The target is bacterioferritin from Paeniclostridium: MKEYNNQVYVSSQPYPSIRVKGKNIFYAEILMDDYAGYISEFSAISQYIYHSLDLGKVDKNLANMYIQISKVEMHHLDILGQVITLLGGNPQYRGSYSTNFKPWNGSFVYYGVNICERLYKDLESEYSAIASYKRHIEIIDDEYIRKILQRIILDEKVHIKHFKSAIKKYCN

The starting binder, a 78-residue miniprotein, is the first reference: NIEEEISEFAKFTIDAMVENKDDPEAMKKIKEELKEFKKTHSPKDIDLLILFLLIYLVEDDDDDDDDEIIQFFVSLLN

Predicted structure:
């Protein structure tokens, strides 16, 4: 796998240092939902890779967009995993409060085959991720974590612009 | 039919939110109506509401206000 600079799919702002104020298992569990809950980085990675694979023989440009965005979500997963570890958690692939602490599984992914339905569903997923991060910024009293989540939101906003552009091209 | 009712509710709700964006009490009432919809409709109906909201808002220009509106609806309905 080649490491490429995917500046098109990320904000131009640097990622902040990965730090926390101290151990806090409550904050770790909040972030587990963002890590591998229903609305999570792991769900996004899995869904976008699936959409890319299914599109591969139909539209290579759209498939490439999905795979490149999924790589950004992999970076977010790594960041969240490190934060969870620093907080005293164990970043196993599970959610927390939203999933009743159950393991992540493939039923969290949308598998529809219609290109336009996929694009709208993926656009919804990006907005849902932002909404979740904003809620967690409001309740986590740790500025290092808040800056990390704010920075992740900037990437999700870039993805939204790409999904909106794709919708205009493929749903009209 | 239920699909048409949901589409009309989506449009009404967007129009109400745009008209009342600077009125906290009106926005609170819109939030309460969305929560009631969630309580009284199936997951399939909620998915359809979100789809109509996205369709109506995505065809506008890239307006940050539309993104905030979509986030508001998605956060309440999911």
């Amino acid at each position: 796998m080649k490491e490429y600079n995917n500046q098109v799919y990320v904000s131009s702002q640097p990622y902040p240092s990965i730090r926390v104020k101290g151990k806090n298992i409550f904050y770790a569990e909040i972030l587990m939902d963002d890590y591998a809950g229903y609305i999570s980085e792991f769900s996004a990675i899995s869904q976008y890779i699936y959409h890319s694979l299914d599109l591969g023989k139909v539209d290579k440009n759209l498939a490439n967009m999905y795979i490149q965005i999924s790589k950004v979500e992999m970076h977010h997963l790594d960041i969240l995993g490190q934060v969870i570890t620093l907080l005293g958690g164990n970043p196993q692939y599970r959610g927390s409060y939203s999933t009743n602490f159950k393991p992540w599984n493939g039923s969290f992914v949308y598998y529809g085959v219609n290109i336009c339905e996929r694009l709208y569903k993926d656009l919804e997923s990006e907005y849902s991720a932002i909404a979740s991060y904003k809620r967690h910024i409001e309740i986590i009293d740790d500025e290092y974590i808040r800056k990390i989540l704010q920075r992740i939101i900037l990437d999700e906003k870039v993805h939204i612009k790409h999904f909106k552009s794709a919708i205009k091209k493929y749903c009209n | 039919n239920i699909e048409e009712e949901i589409s009309e509710f989506a449009k009404f709700t967007i129009d109400a939110m745009v008209e009342n964006k600077d009125d906290p009490e009106a926005m609170k009432k819109i939030k309460e109506e969305l929560k009631e919809f969630k309580k009284t409709h199936s997951p399939k109906d909620i998915d359809l509401l979100i789809l109509f909201l996205l369709i109506y808002l995505v065809e506008d220009d890239d307006d940050d206000d539309d993104d905030e509106i979509i986030q508001f609806f998605v956060s309440l309905l999911n």

All structures are computed, and every effect comes from comparing predicted interfaces rather than from measurement.

What does Ile55Met + Asp62Asn + Gln71Asn + Ser75Pro do to the binder? Predicted binding is weaker. In helix 3, Met55 keeps the contact with target Tyr120. In helix 4, the shorter Asn71 gives up target Ile130 and a hydrogen bond to Lys134, resting on Tyr127 instead. Pro75 meets target Ala131 but may strain the helix.

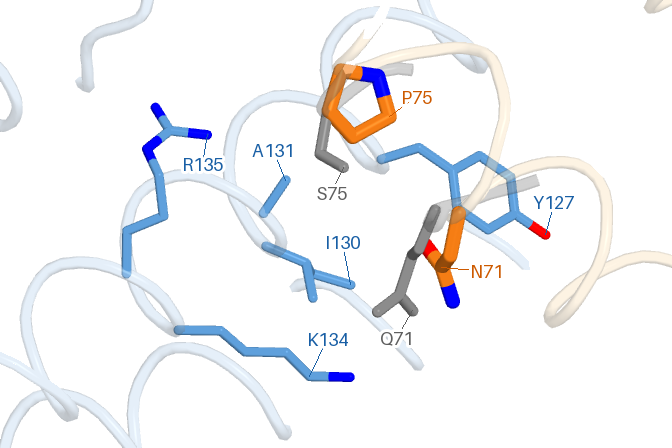
Gln71Asn and Ser75Pro near target Tyr127, Ala131 and Lys134, with old side chains gray, new ones orange and target residues blue. These views use one predicted model apiece and draw its polar contacts as dashes; the discussion ignores those that don't recur across predictions.

How does Leu76Ile, in helix 4, fare? It brings a predicted gain and becomes the reference. Neither side chain steadily touches the target, so the effect is presumably indirect. Binder Asp47 gains a salt bridge to target Lys121, though it also nears the like-charged Glu124, while binder Gln71 loses its bond to Lys134.

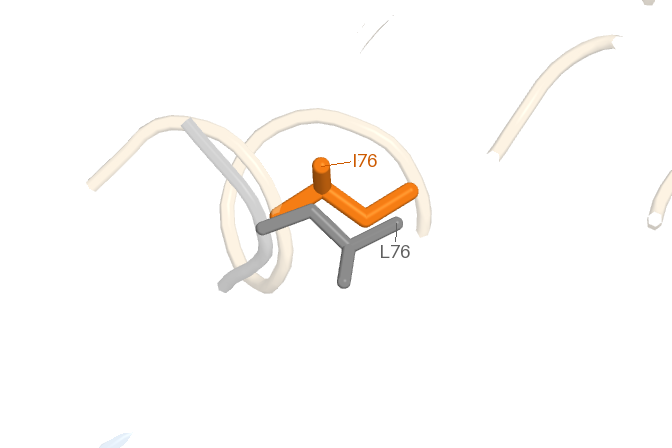
Leu76Ile, with no target residue close enough to draw.

What follows from Leu51Val + Val74His + Asn78Gln? The design is predicted to bind much worse, with no reliable placement. In the reference, Leu51 lies against target Tyr120, and Val74 against Tyr127 and Ser128. A smaller valine and a bulkier, polar histidine could each disturb that packing.

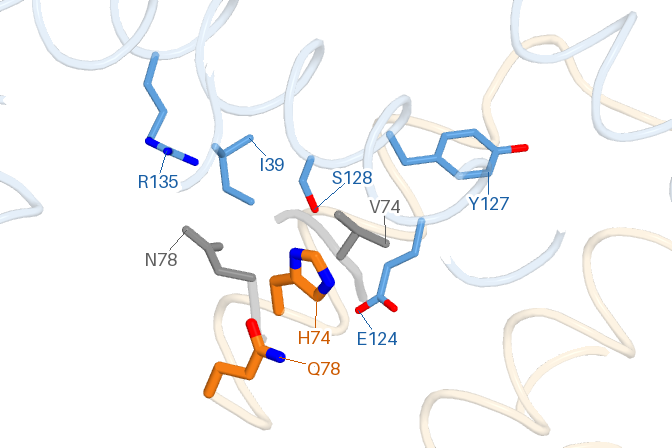
Val74His and Asn78Gln near target Glu124, Tyr127 and Ser128.

Does Ser75Gly alone matter? Yes, it is inferior by the score. Ser75 only grazes target Ala131, and glycine makes no lasting contact. Glycine's flexibility may also loosen helix 4.

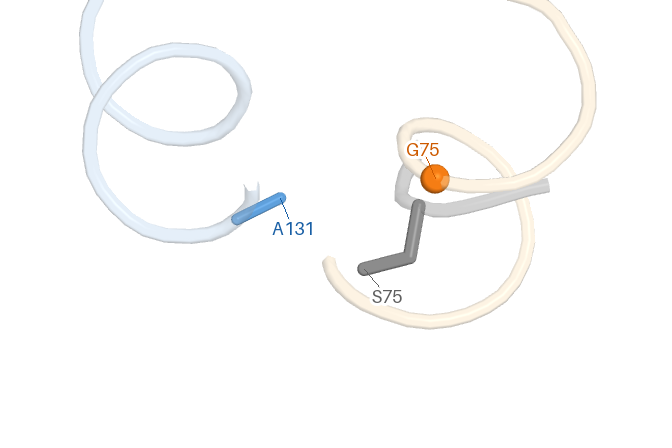
Ser75Gly beside target Ala131.

What about Asp62Trp, in the loop between helices 3 and 4? The predicted loss is large, and the binder's position becomes uncertain. Asp62 has no steady partner in this reference, so contacts do not explain it. Perhaps this acidic loop, near target lysines, needs the charge or cannot accommodate a large ring.

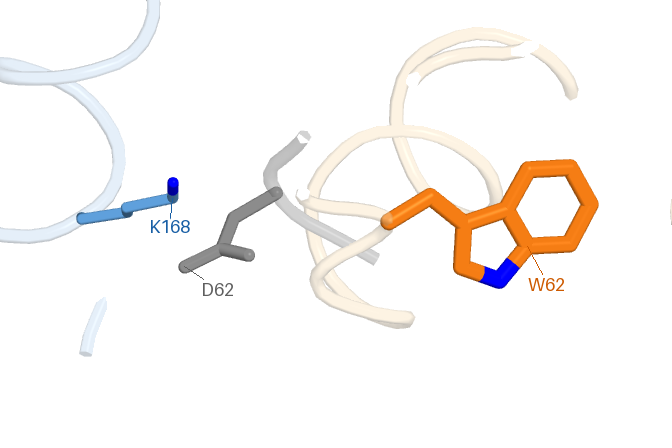
Asp62Trp near target Lys168, with the variant laid onto the earlier pose.

How does Asp23Asn + Gln71Glu + Asn78His compare? Predicted binding is essentially unchanged, and the reference stays. Glu71 trades a hydrogen bond to the backbone of target Tyr127 for a salt bridge with Lys134. The terminal His78 touches target Ile39 and hydrogen-bonds to Glu124, while Asn23 makes no steady contact. Added contacts need not add up to a benefit.

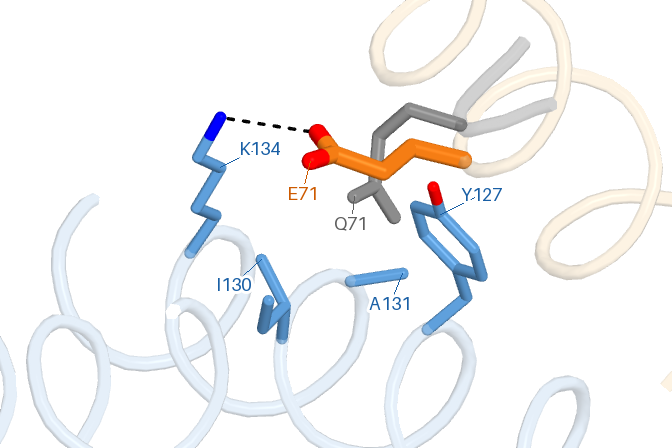
Gln71Glu near target Tyr127, Ile130 and Lys134.

What happens with Ile50His + Glu59Gly + Asp62Gln + Asn78Ile? Predicted binding is far weaker, and no dependable arrangement emerges. Of the replaced residues, only Ile50 has a firm contact, with target Glu124. Removing two acids and putting glycine into helix 3 may contribute, but the causes cannot be separated.

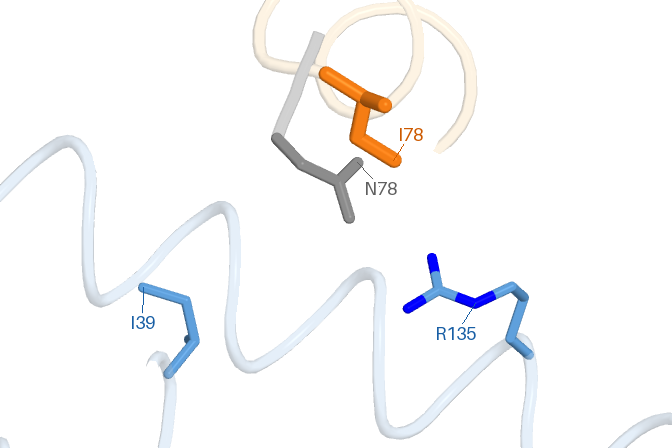
Asn78Ile near target Ile39 and Arg135.

Where does Asp47Asn + Glu59Ser + Asp67Glu lead? It leads to a large predicted loss. Glu67 preserves the contacts with target Tyr127 and Lys164, but neighboring binder Asp66 loses its bridge to that lysine. Neutral Asn47 forfeits the bridge to target Lys121, and Ser59 loses only faint contacts. The broken charge pairs are plausible causes.

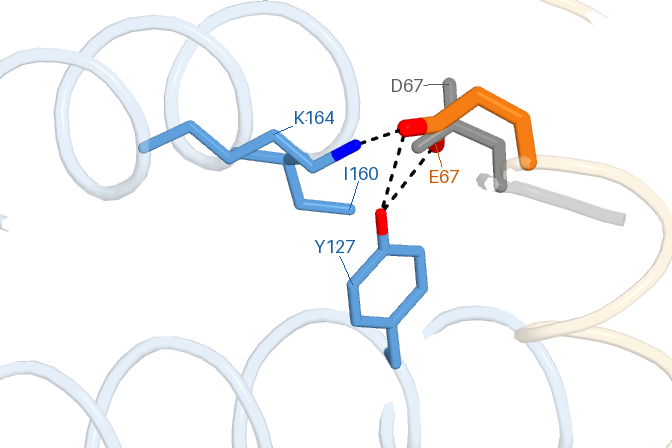
Asp67Glu near target Tyr127, Ile160 and Lys164.

What comes of Ile50Lys + Gln71Glu + Val74Ile + Ser75Gly? The design is predicted to bind better, and all four substitutions enter the reference. Lys50 still lies against target Glu124 and now pairs with its charge, while Glu71 bridges to target Lys134. Ile74 offers a little more hydrocarbon to target Tyr127 and Ser128. These changes apparently outweigh the lost bridge from binder Asp47 and any cost of Gly75, which was unfavorable alone.

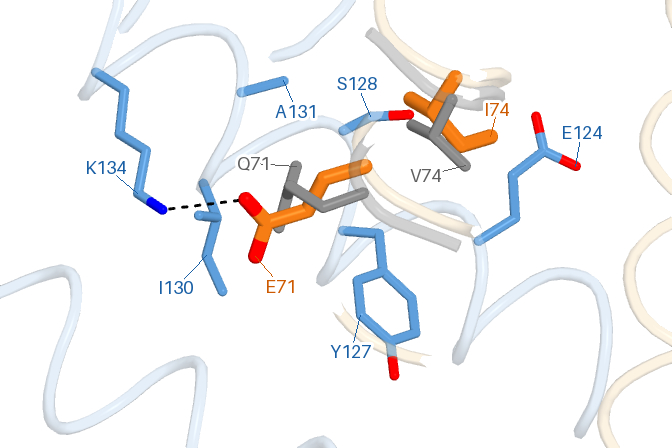
Val74Ile and Gln71Glu near target Tyr127, Ser128 and Lys134.

What is the effect of Glu71Asp? It is far inferior by the score. The salt bridge to target Lys134 survives, but the binder shifts: Ile74 leaves target Ser128, and Asn78 leaves target Ile39. Being one carbon shorter, aspartate probably reaches its partner only at the expense of packing along helix 4.

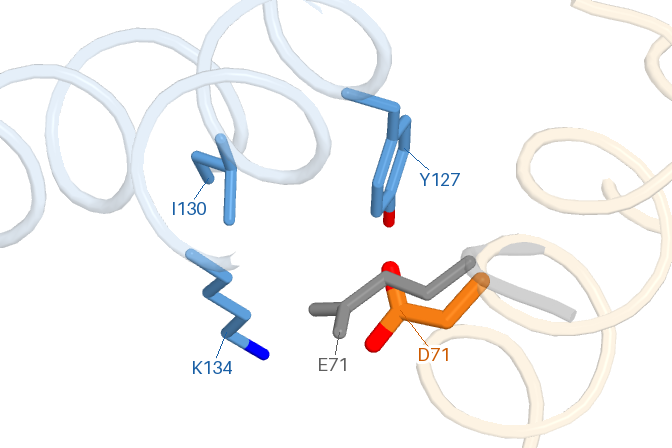
Glu71Asp near target Tyr127, Ile130 and Lys134.

And Ile74Arg? Predicted binding is much weaker. Arginine forms a salt bridge with target Glu124 and a hydrogen bond to Ser128, but the packing on Tyr127 disappears and the binder docks differently. The site seems to suit a compact nonpolar side chain more than a long charged one.

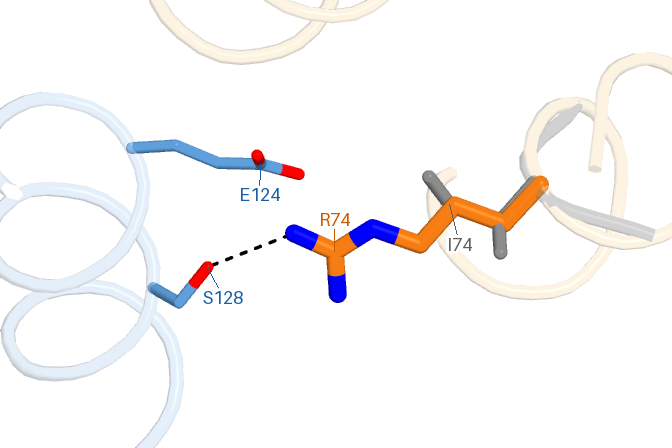
Ile74Arg near target Glu124 and Ser128, with the old binder laid onto the new pose.

How does Lys35Arg + Leu51Lys + Ile70Met perform? The predicted gain is large, making this the reference. Lys51 exchanges packing on target Tyr120 for a salt bridge with Glu117. Met70 stays against target Tyr127, which binder Leu54 and Leu57 now also contact, and Leu54 reaches target Leu123. Arg35, in helix 2, has no steady target partner. The new charge pair and fuller packing may both help, though neither is isolated.

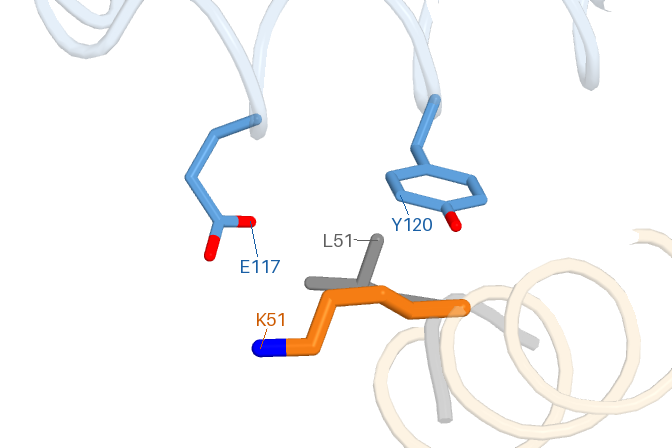
Leu51Lys near target Glu117 and Tyr120.

What results from Ile55His + Asp61Lys + Asp64Tyr + Asn78His? This design is predicted to bind far worse. Lys61 replaces an acid paired with target Lys164, putting positive charge near Lys168, a likely penalty. His55 still touches target Tyr120, Tyr64 finds no partner, and His78 lacks the hydrogen bond to target Ser128. Binder Glu68 also loses its bridge to target Lys157.

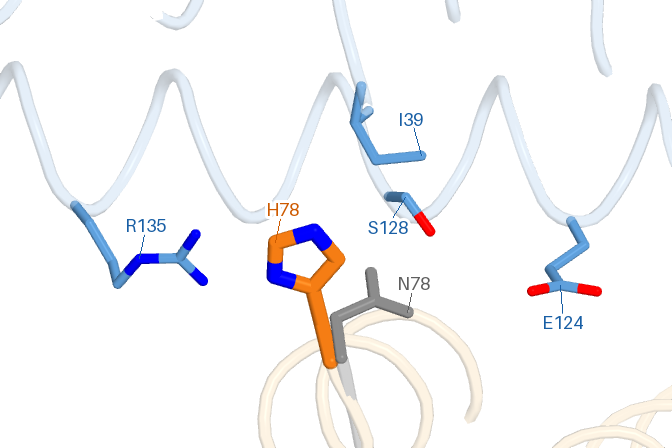
Asn78His near target Ile39, Glu124 and Ser128.

How does Lys50Tyr + Glu71Asp + Ile74Phe compare with the reference? It shows a large predicted loss. Tyr50 touches target Glu124 without a salt bridge, and Asp71 switches from target Lys134 to Arg135. The larger Phe74 adds contact with Glu124, while binder Asp66 takes over from Asp67 at target Tyr127 and Lys164, suggesting that helix 4 has slipped. Glu71Asp was already costly alone, so the aromatic residues may not be responsible.

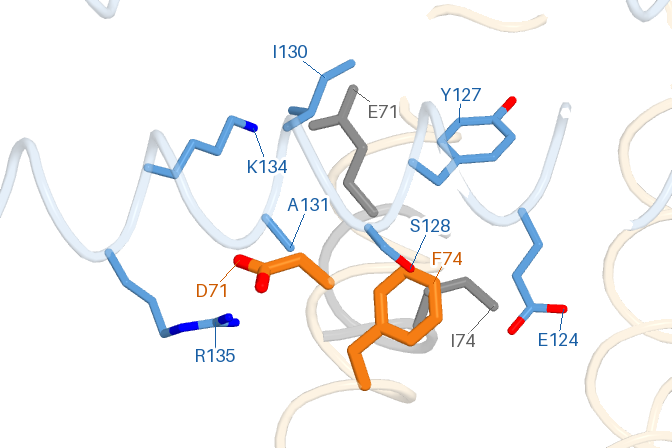
Glu71Asp and Ile74Phe near target Tyr127, Lys134 and Arg135.

What does Lys50Val + Asp62Glu + Met70Gly + Asn78Leu change? Predicted binding is weaker. Val50 cannot pair with the charge of target Glu124, and Glu62 loses the bridge that Asp62 makes to target Lys168 in this reference. Gly70 hardly reaches target Tyr127, and Leu78 swaps target Ile39 and Ser128 for Glu124. Any of these could contribute.

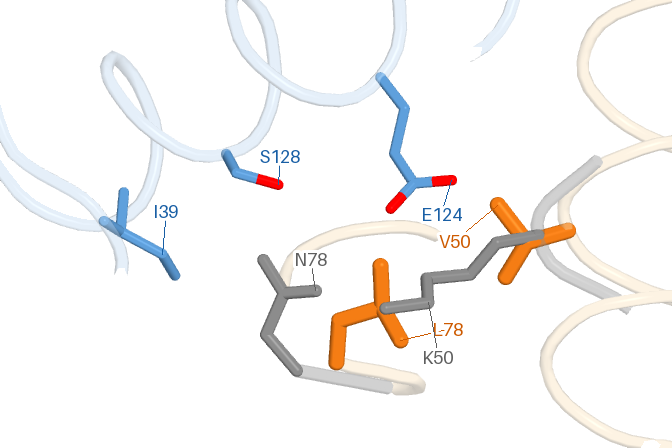
Asn78Leu and Lys50Val near target Ile39, Glu124 and Ser128.

The best design carries Lys35Arg + Ile50Lys + Leu51Lys + Ile70Met + Gln71Glu + Val74Ile + Ser75Gly + Leu76Ile. It has a confidently modelled interface and is predicted to bind far better than the start: NIEEEISEFAKFTIDAMVENKDDPEAMKKIKEELREFKKTHSPKDIDLLKKFLLIYLVEDDDDDDDDEIMEFFIGILN

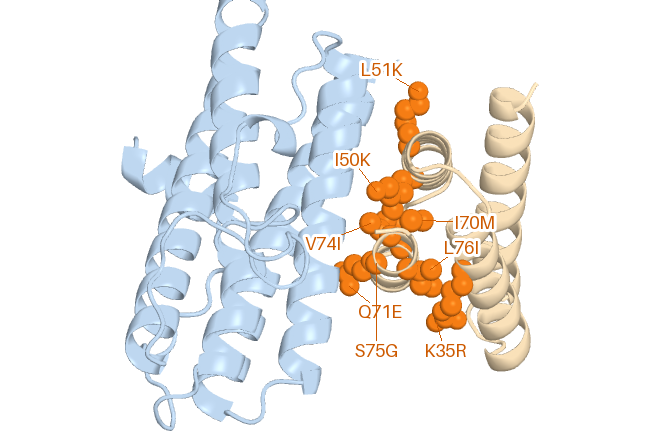
The final complex, with the target pale blue, the binder pale orange and side chains that differ from the start as orange spheres.

The predictions favor a nonpolar center built on binder helices 3 and 4. Leu54, Leu57, Met70 and Ile74 gather around target Tyr127, while Leu54 and Ile55 cover target Tyr120. Position 74 appears to need a compact branched side chain such as isoleucine or valine.

Around that center, they favor complementary charges. Binder Lys50 and Lys51 meet target Glu124 and Glu117. Binder Asp61 and Asp67 pair with target Lys164, Asp62 with Lys168, Glu68 with Lys157, and Glu71 with Lys134. At the tip, binder Asn78 hydrogen-bonds to target Ser128. Many of these preferences rest on combined substitutions and remain inferences.

The clearest things to avoid, each a large predicted loss on its own, are tryptophan at binder position 62, the shorter aspartate at 71 and arginine at 74. Gly75 is also unfavorable alone, despite remaining in the best design. Overall, the predictions favor salt bridges that form without displacing the packing around target Tyr127.